Mutating a minibinder against a mycobacterial zinc-finger protein

The surface this binder covers is mostly helical: a stretch of leucine, isoleucine and aromatic side chains, bordered by polar and charged residues. It belongs to a zinc-finger domain-containing protein from Mycobacteriaceae, and the 89-residue minibinder meets it with its first and third helices.

The target sequence: MTVYDNTVPAIDCVEFVHLVDDLVDSDPQQWGAIVEKHLQDCPPCLVYLQQMLDLKILLNVAFDGEKLSNEQIAGVINAINAFRTSEQ

The starting design: MKKLSRKEARRELEKILKKIRKVRKKLFILRFGKPTKKEKKKLKKIIKKEIKKLMKELKKLIKNIGNKDVKIVAEIFLLFLERIKEALN

Computed backbone of the complex, before any changes:
């Protein structure tokens, strides 16, 4: 069964928003089909989760001894600017 | 604000990030949670107050960060808060 199987139950955006802190702090491979389906179906939730992940990863890269690349910086800036496209 | 060690800077930025996550959650609820007009007005005021507080905290922290990459992280957090503020208008 793939992540995008239509037999997977749907959740709404309010239910999803209460999961985000746990999702950000967990391994993405553990998110499961319900979360993955919602992210495919809901661009505002995808933008929200991606923004939180990108900020966490940016912080971890800066402190774990790796040098921030211009690509990482640009990607995070693009993600934090995504409000305008997903929430029109 | 005191000059910060690398470990102190990490702790402070992690604390600020958790507060930013809470502010971003409130913005999502404002836009997609179907609040009443009264709830919208209250939530908007709370978000603006928290953004102002966090931006001041970040600006002070940035003055005490020496590492270039860590300073970039703090500046991106500040930029994100500005984007949340713009999204309220």
């Amino acid at each position: 069964m793939t992540v995008y199987d239509n037999t997977v139950p749907a959740i709404d955006c309010v239910e999803f928003v209460h999961l985000v802190d746990d999702l950000v702090d967990s391994d993405p491979q553990q998110w499961g089909a319900i979360v993955e389906k919602h992210l495919q179906d809901c661009p505002p939730c995808l933008v929200y989760l991606q923004q939180m992940l990108d900020l966490k990863i940016l912080l971890n890269v800066a402190f774990d001894g790796e040098k921030l690349s211009n690509e990482q910086i640009a990607g995070v800036i693009n993600a934090i600017n995504a409000f305008r496209t997903s929430e029109q | 604000m005191k000059k910060l060690s690398r470990k102190e800077a990490r702790r402070e930025l992690e604390k600020i990030l958790k507060k930013i996550r809470k502010v971003r959650k409130k913005l999502f609820i404002l836009r997609f949670g179907k609040p009443t007009k009264k709830e919208k007005k209250k939530l908007k005021k709370i978000i603006k107050k928290e953004i102002k507080k966090l931006m001041k905290e970040l600006k002070k922290l940035i003055k005490n960060i020496g590492n270039k990459d860590v300073k970039i992280v703090a500046e991106i957090f500040l930029l994100f808060l500005e984007r949340i503020k713009e999204a309220l208008n």

Every structure and binding outcome here comes from computation, with nothing measured in a lab. Each trial mutates the working design, meaning the best design so far, and mutations carry forward only if they are predicted to improve it. Residues belong to the binder unless marked as the target's.

1. Compared with the working design, the binder carrying R24L shows a large loss of predicted affinity. In helix 1, R24 lies against target Y48, M52 and F83, hydrogen bonds to target Q51 and forms a salt bridge with target E87. With leucine, the binder cannot be placed reliably. Arginine's long reach and polar tip probably suit this mixed site, and leucine has neither.

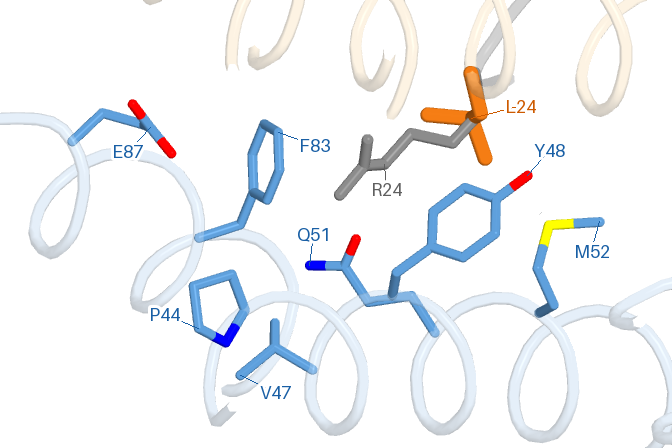
R24L near target Y48, Q51, M52, F83 and E87, with the old side chain gray, the new one orange and target residues blue. These views use one predicted model apiece and draw its polar contacts as dashes; the discussion ignores those that don't recur across predictions.

2. Versus the working design, F32H is predicted to bind about equally well. F32, in helix 1, touches target P44 and E87, and histidine keeps only the proline contact. A hydrogen bond from K25 to target H18 also disappears. The position seems to tolerate a smaller, more polar ring.

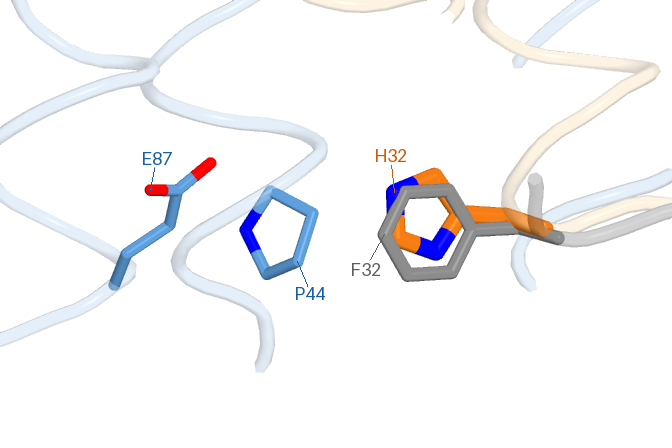
F32H beside target P44 and E87.

3. The L17F variant shows essentially unchanged predicted binding. This helix 1 leucine rests on target L55, and phenylalanine also reaches target K56 and L59. Meanwhile R10 loses its hydrogen bond to target N60 and its salt bridge to target D64, so the gains and losses may cancel.

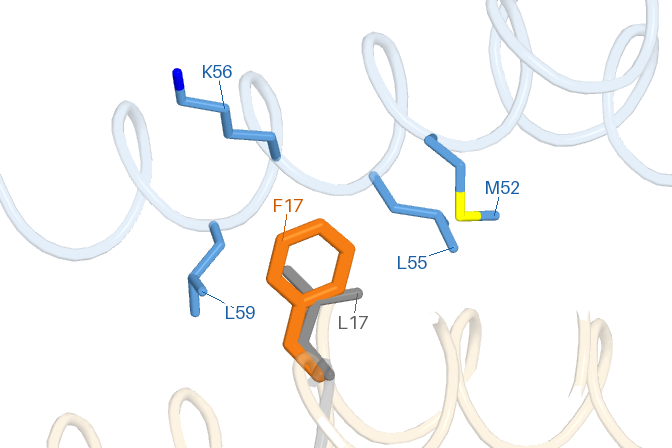
L17F with target M52, L55, K56 and L59.

4. The next mutation is V73G, and the result is modelled as a far looser binder than the working design. V73, in helix 3, nestles against target L58 and L59, whereas glycine only grazes target L58 and L68. Removing the side chain probably leaves a gap in the hydrophobic interface, and glycine may also destabilize the helix.

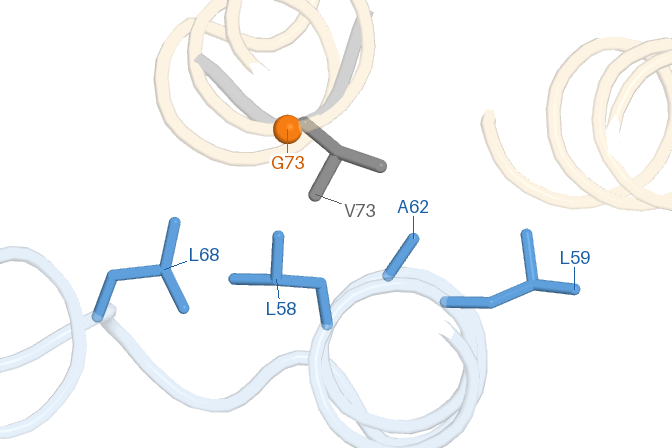
V73G with target L58, L59, A62 and L68.

5. Relative to the working design, the binder carrying K25Q+F32D+D69I loses predicted affinity. Q25 stays against target V17 without lysine's hydrogen bond to target H18, and D32 touches target P44 but not E87. In helix 3, I69 trades aspartate's hydrogen bond to the target L68 backbone for nonpolar contact with target A62 and L68. Any of these mutations could contribute to the loss.

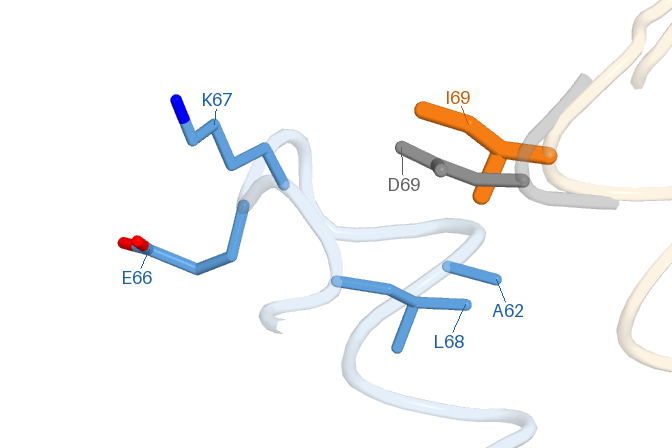
D69I beside target A62, E66, K67 and L68.

6. Versus the working design, R10W+L17D+F28L is predicted to bind far worse. No dependable complex emerges, leaving only the old contacts as clues. R10W removes the charge paired with target D64, L17D puts an acid where leucine meets target L55, and F28L removes a ring seated among target C13, V17, P44, C45 and Y48.

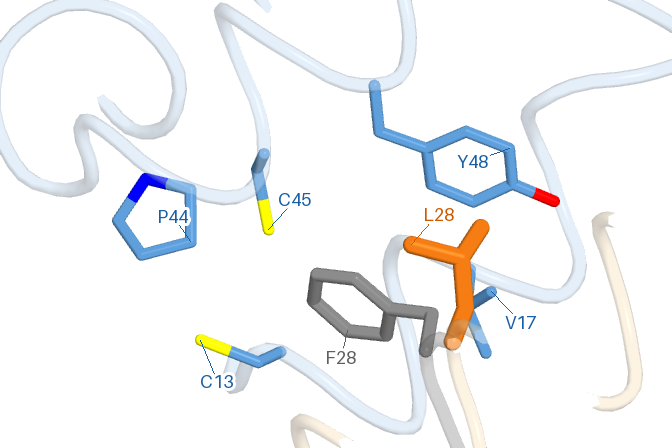
F28L, laid onto the earlier design's pose, among target C13, V17, P44, C45 and Y48.

7. The F32W variant shows much the same computed binding. Like histidine, tryptophan keeps the contact with target P44 and gives up target E87, and K25 again loses its bond to target H18. Ring size appears to matter little here.

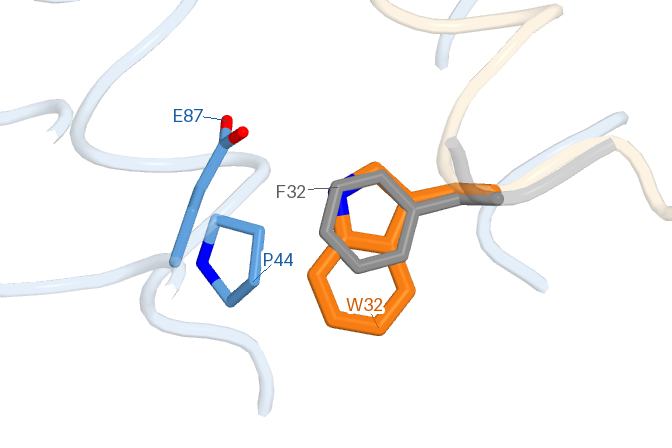
F32W beside target P44 and E87.

8. This trial tests K25T, which gives a looser predicted binder than the working design. Threonine stays on target V17 but hydrogen bonds to target Y48 instead of H18. Losing the bond to target H18 is a poor explanation, since trials 2 and 7 shed it harmlessly. Other changes along helix 1 may matter more: R21 loses its salt bridge to target D25, and L27 leaves target F83.

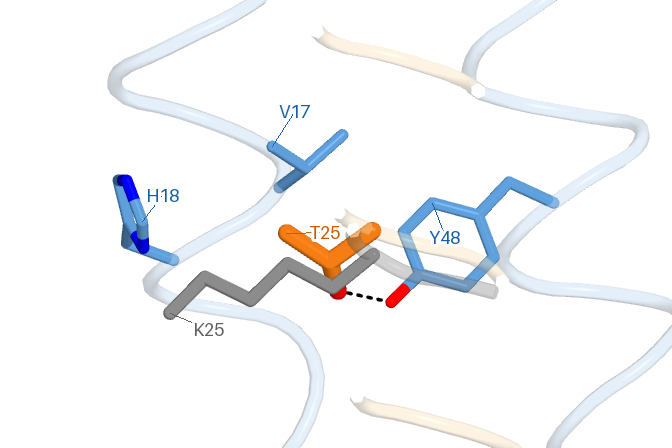
K25T with target V17, H18 and Y48.

9. Compared with the working design, the binder carrying V73E+R83N+I84V shows a steep drop in predicted affinity, with no trustworthy bound structure. All three mutations lie in helix 3. V73E introduces a charge where valine meets target L58 and L59, which is plausibly costly. The others shorten side chains that touch target F83, so the cause remains unresolved.

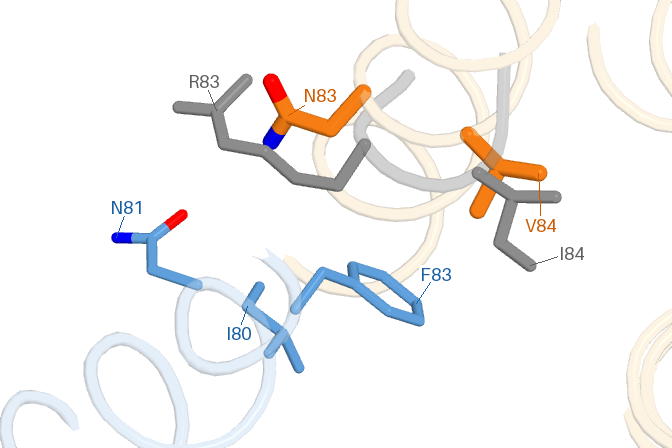
R83N+I84V, laid onto the earlier design's pose, near target I80, N81 and F83.

10. Against the working design, R31Q is expected to bind about as well. R31, in helix 1, forms a salt bridge with target E87, while glutamine finds no lasting partner on the target. That charge pair seems dispensable, perhaps because water competes for it so near the target's chain end.

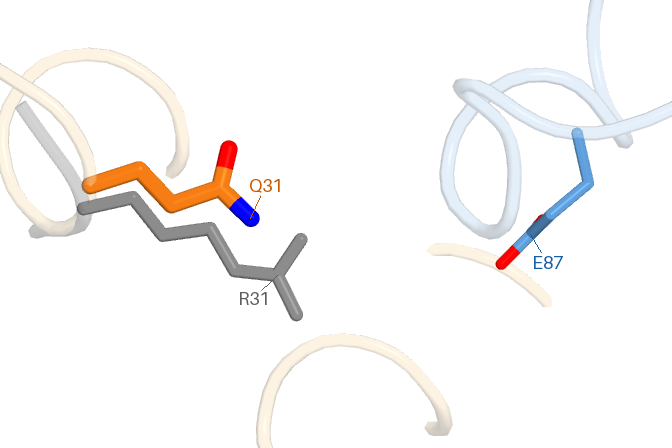
R31Q beside target E87.

11. The K25I+F28I+V73I variant shows much poorer predicted binding. I25 touches target V17 and D21, and I73 adds target A62 and L68 to valine's contacts. I28 keeps target C13 and V17 but no longer reaches target P44, C45 or Y48. The missing ring is a reasonable suspect, though this trial does not isolate it.

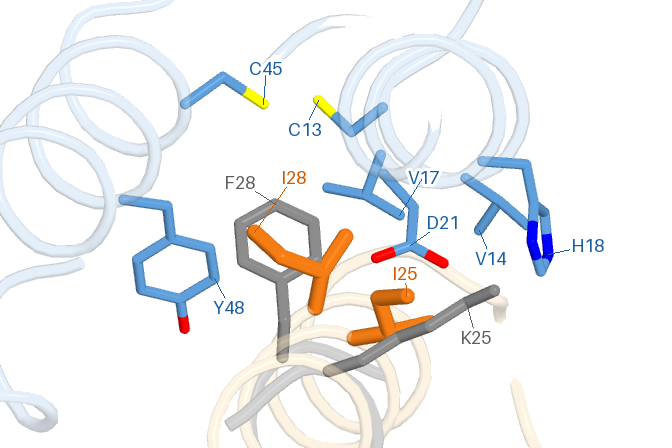
K25I+F28I near target C13, V17, D21, C45 and Y48.

12. With R10W+F28V+V73I, the result is modelled as a far looser binder than the working design. Its position on the target is too uncertain to read new contacts. Valine is probably too short to span the patch under F28, but R10W also removes the polar partner of target N60 and D64, and the effect of V73I is unknown.

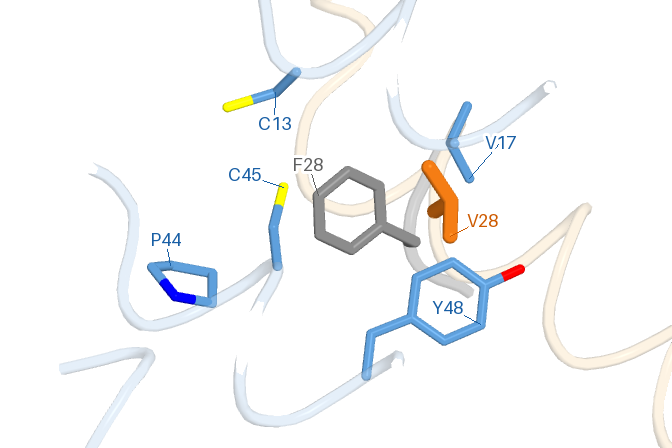
F28V, laid onto the earlier design's pose, among target C13, V17, P44, C45 and Y48.

13. Relative to the working design, the binder carrying R21Q+F77T+E86F suffers a large loss of predicted affinity, and no convincing bound arrangement is found. The mutations remove the charges that pair R21 with target D21 and D25, and E86 with target R84. They also replace the ring covering target L55 and L59 with a small polar side chain. Electrostatics and hydrophobic burial may both suffer.

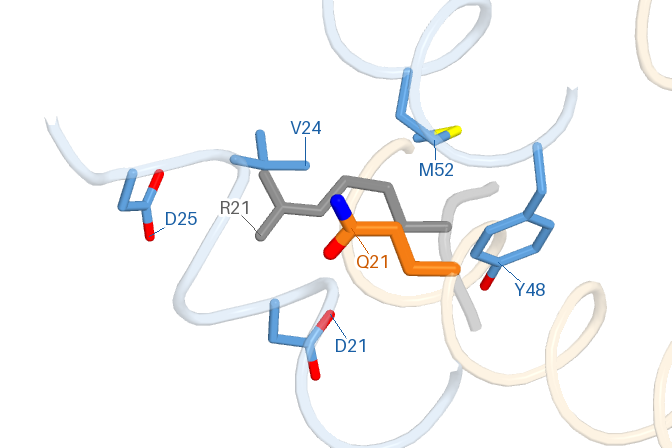
R21Q near target D21, V24, D25 and M52.

14. Versus the working design, R83V is predicted to bind better. In helix 3, R83 hydrogen bonds to target N81 and touches target F83, but its positive charge sits close to target R84. Valine gives up the hydrogen bond and tucks against target I80, F83 and R84. Less repulsion and a better nonpolar fit probably explain the gain. R83V joins the working design.

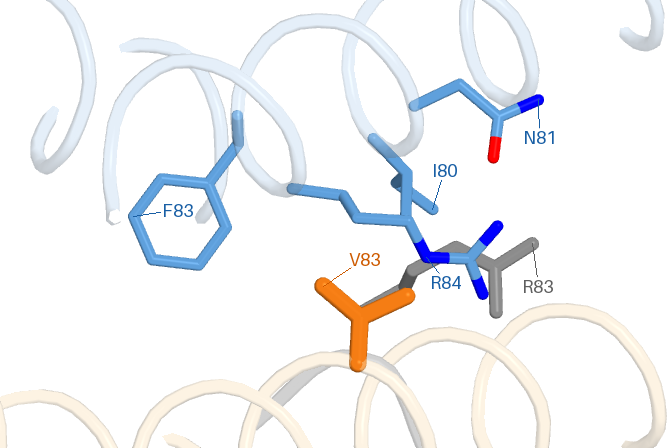
R83V with target I80, N81, F83 and R84.

15. The L79Y variant shows poorer predicted binding than the updated working design. Tyrosine preserves this helix 3 leucine's contacts with target I77 and I80 and adds hydrogen bonds to target N81 and R84. I76 does lose touch with target I77, but the contacts do not clearly explain the decline.

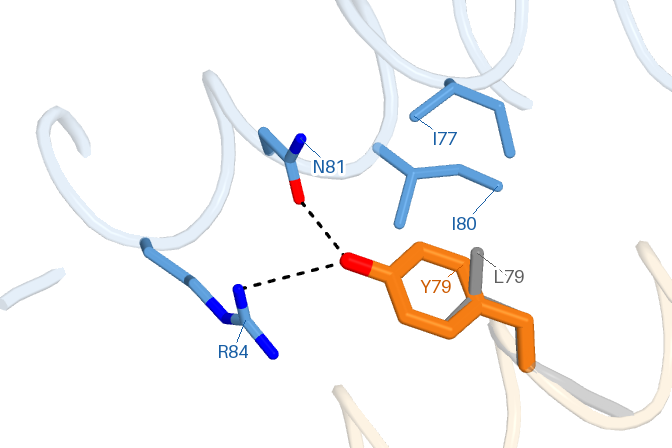
L79Y with target I77, I80, N81 and R84.

16. The mutation here is I72H, and it yields a looser predicted binder than the working design. I72, in helix 3, sits against target L68 and I73, and histidine keeps only the latter. Nearby D69 also loses its hold on target L68, including the backbone hydrogen bond. A hydrophobic side chain at 72 may help secure this target loop.

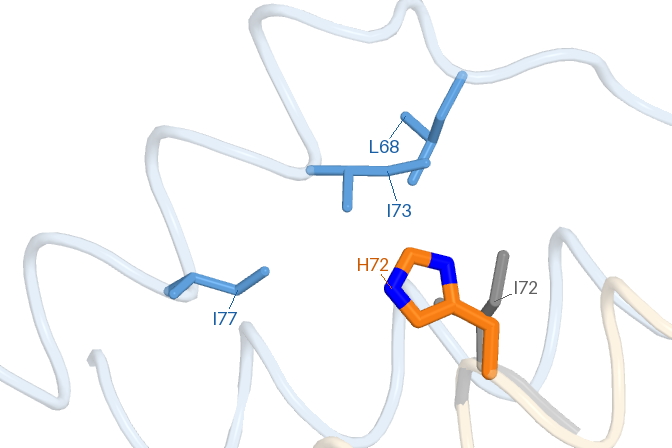
I72H near target L68, I73 and I77.

17. Compared with the working design, the binder carrying K25H+R31K+A87R gains predicted affinity. H25 keeps target V17 and adds a backbone hydrogen bond to target Y48. K31 hydrogen bonds to the backbone of target E87, replacing arginine's salt bridge. In helix 3, where alanine touches target E87, the longer R87 lies on target F83 and bonds to the backbone of target F83 and S86. These new bonds may help, but no single mutation can be credited. All three join the working design.

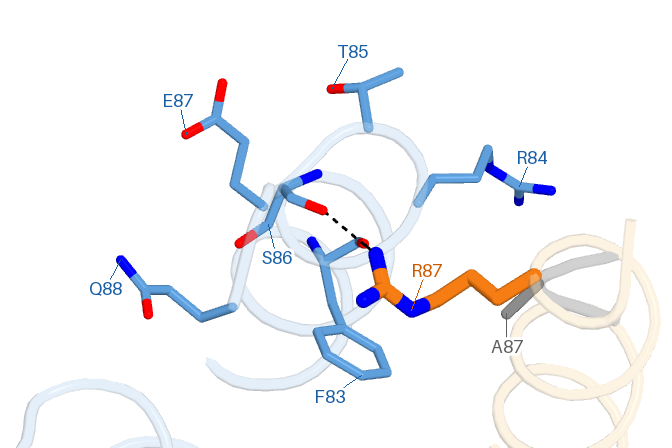
A87R beside target F83 through Q88.

18. Versus this working design, R21H is predicted to bind about equally well. Both side chains contact target V24 and M52. Histidine forfeits the salt bridge to target D25 but gains a hydrogen bond to target D21 and a backbone hydrogen bond to target Y48. The exchange appears even, and R21 stays.

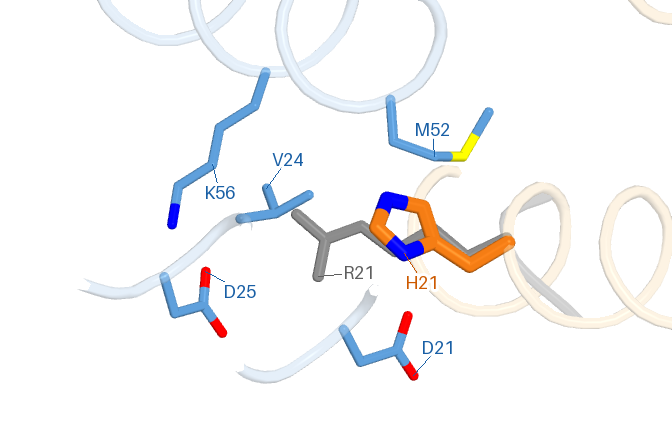
R21H with target D21, V24, D25 and M52.

19. The F28M+D69M+I76G variant shows poorer predicted binding. M28 retains target V17, C45 and Y48 but loses target C13 and P44. M69 lacks the hydrogen bond to the target L68 backbone. Where I76 meets target L58 and I77, glycine merely brushes target I77 and I80. Each mutation thins the interface, and their effects cannot be separated.

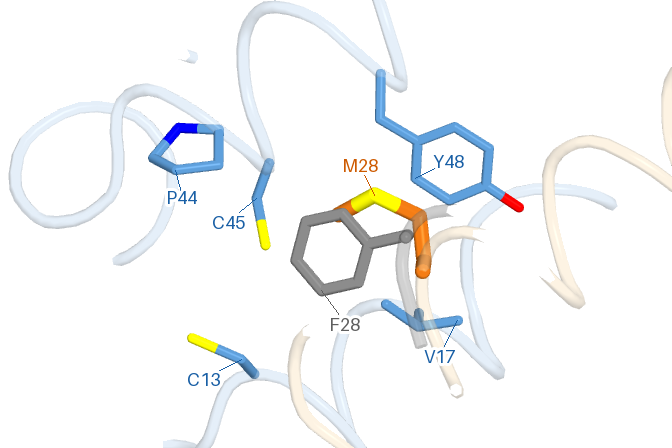
F28M among target C13, V17, P44, C45 and Y48.

The best design overall carries K25H+R31K+R83V+A87R, from trials 14 and 17. It is predicted to bind better than the starting design, and its interface is modelled with confidence.

The final sequence: MKKLSRKEARRELEKILKKIRKVRHKLFILKFGKPTKKEKKKLKKIIKKEIKKLMKELKKLIKNIGNKDVKIVAEIFLLFLEVIKERLN

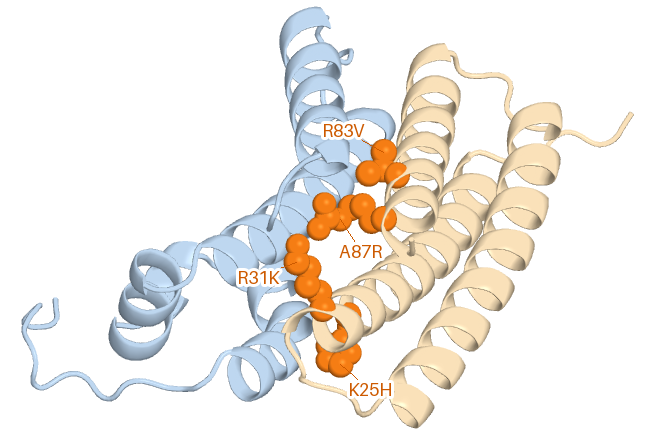
The whole final complex, with the target pale blue, the binder pale orange and side chains that differ from the start as orange spheres.

For this target, the predictions favor a hydrophobic face on helix 3. Single mutations support keeping aliphatic side chains at V73 against target L58 and L59, at I72 near target L68 and I73, and at L79 against target I77 and I80. I76, F77 and F80 extend that face, though none is tested alone. At position 83, small, nonpolar valine is preferred to an arginine close to target R84.

On helix 1, they favor arginine at 24, which combines nonpolar contact with a hydrogen bond to target Q51. Phenylalanine at 28 also looks valuable, although every replacement comes with other mutations. H25, K31 and R87 are favored as a set, with the last two bonding to backbone near the target's C terminus. There is more freedom at positions 17, 21, 31 and 32, where the single substitutions tried make little difference.

The predictions argue against glycine or polar residues in the hydrophobic face, leucine at 24, threonine at 25 and, less certainly, a smaller side chain at 28 or a nonpolar one at 69. They also caution against judging a design by its hydrogen bonds alone: L79Y adds them and is predicted to bind worse, while R83V gives one up and is predicted to bind better.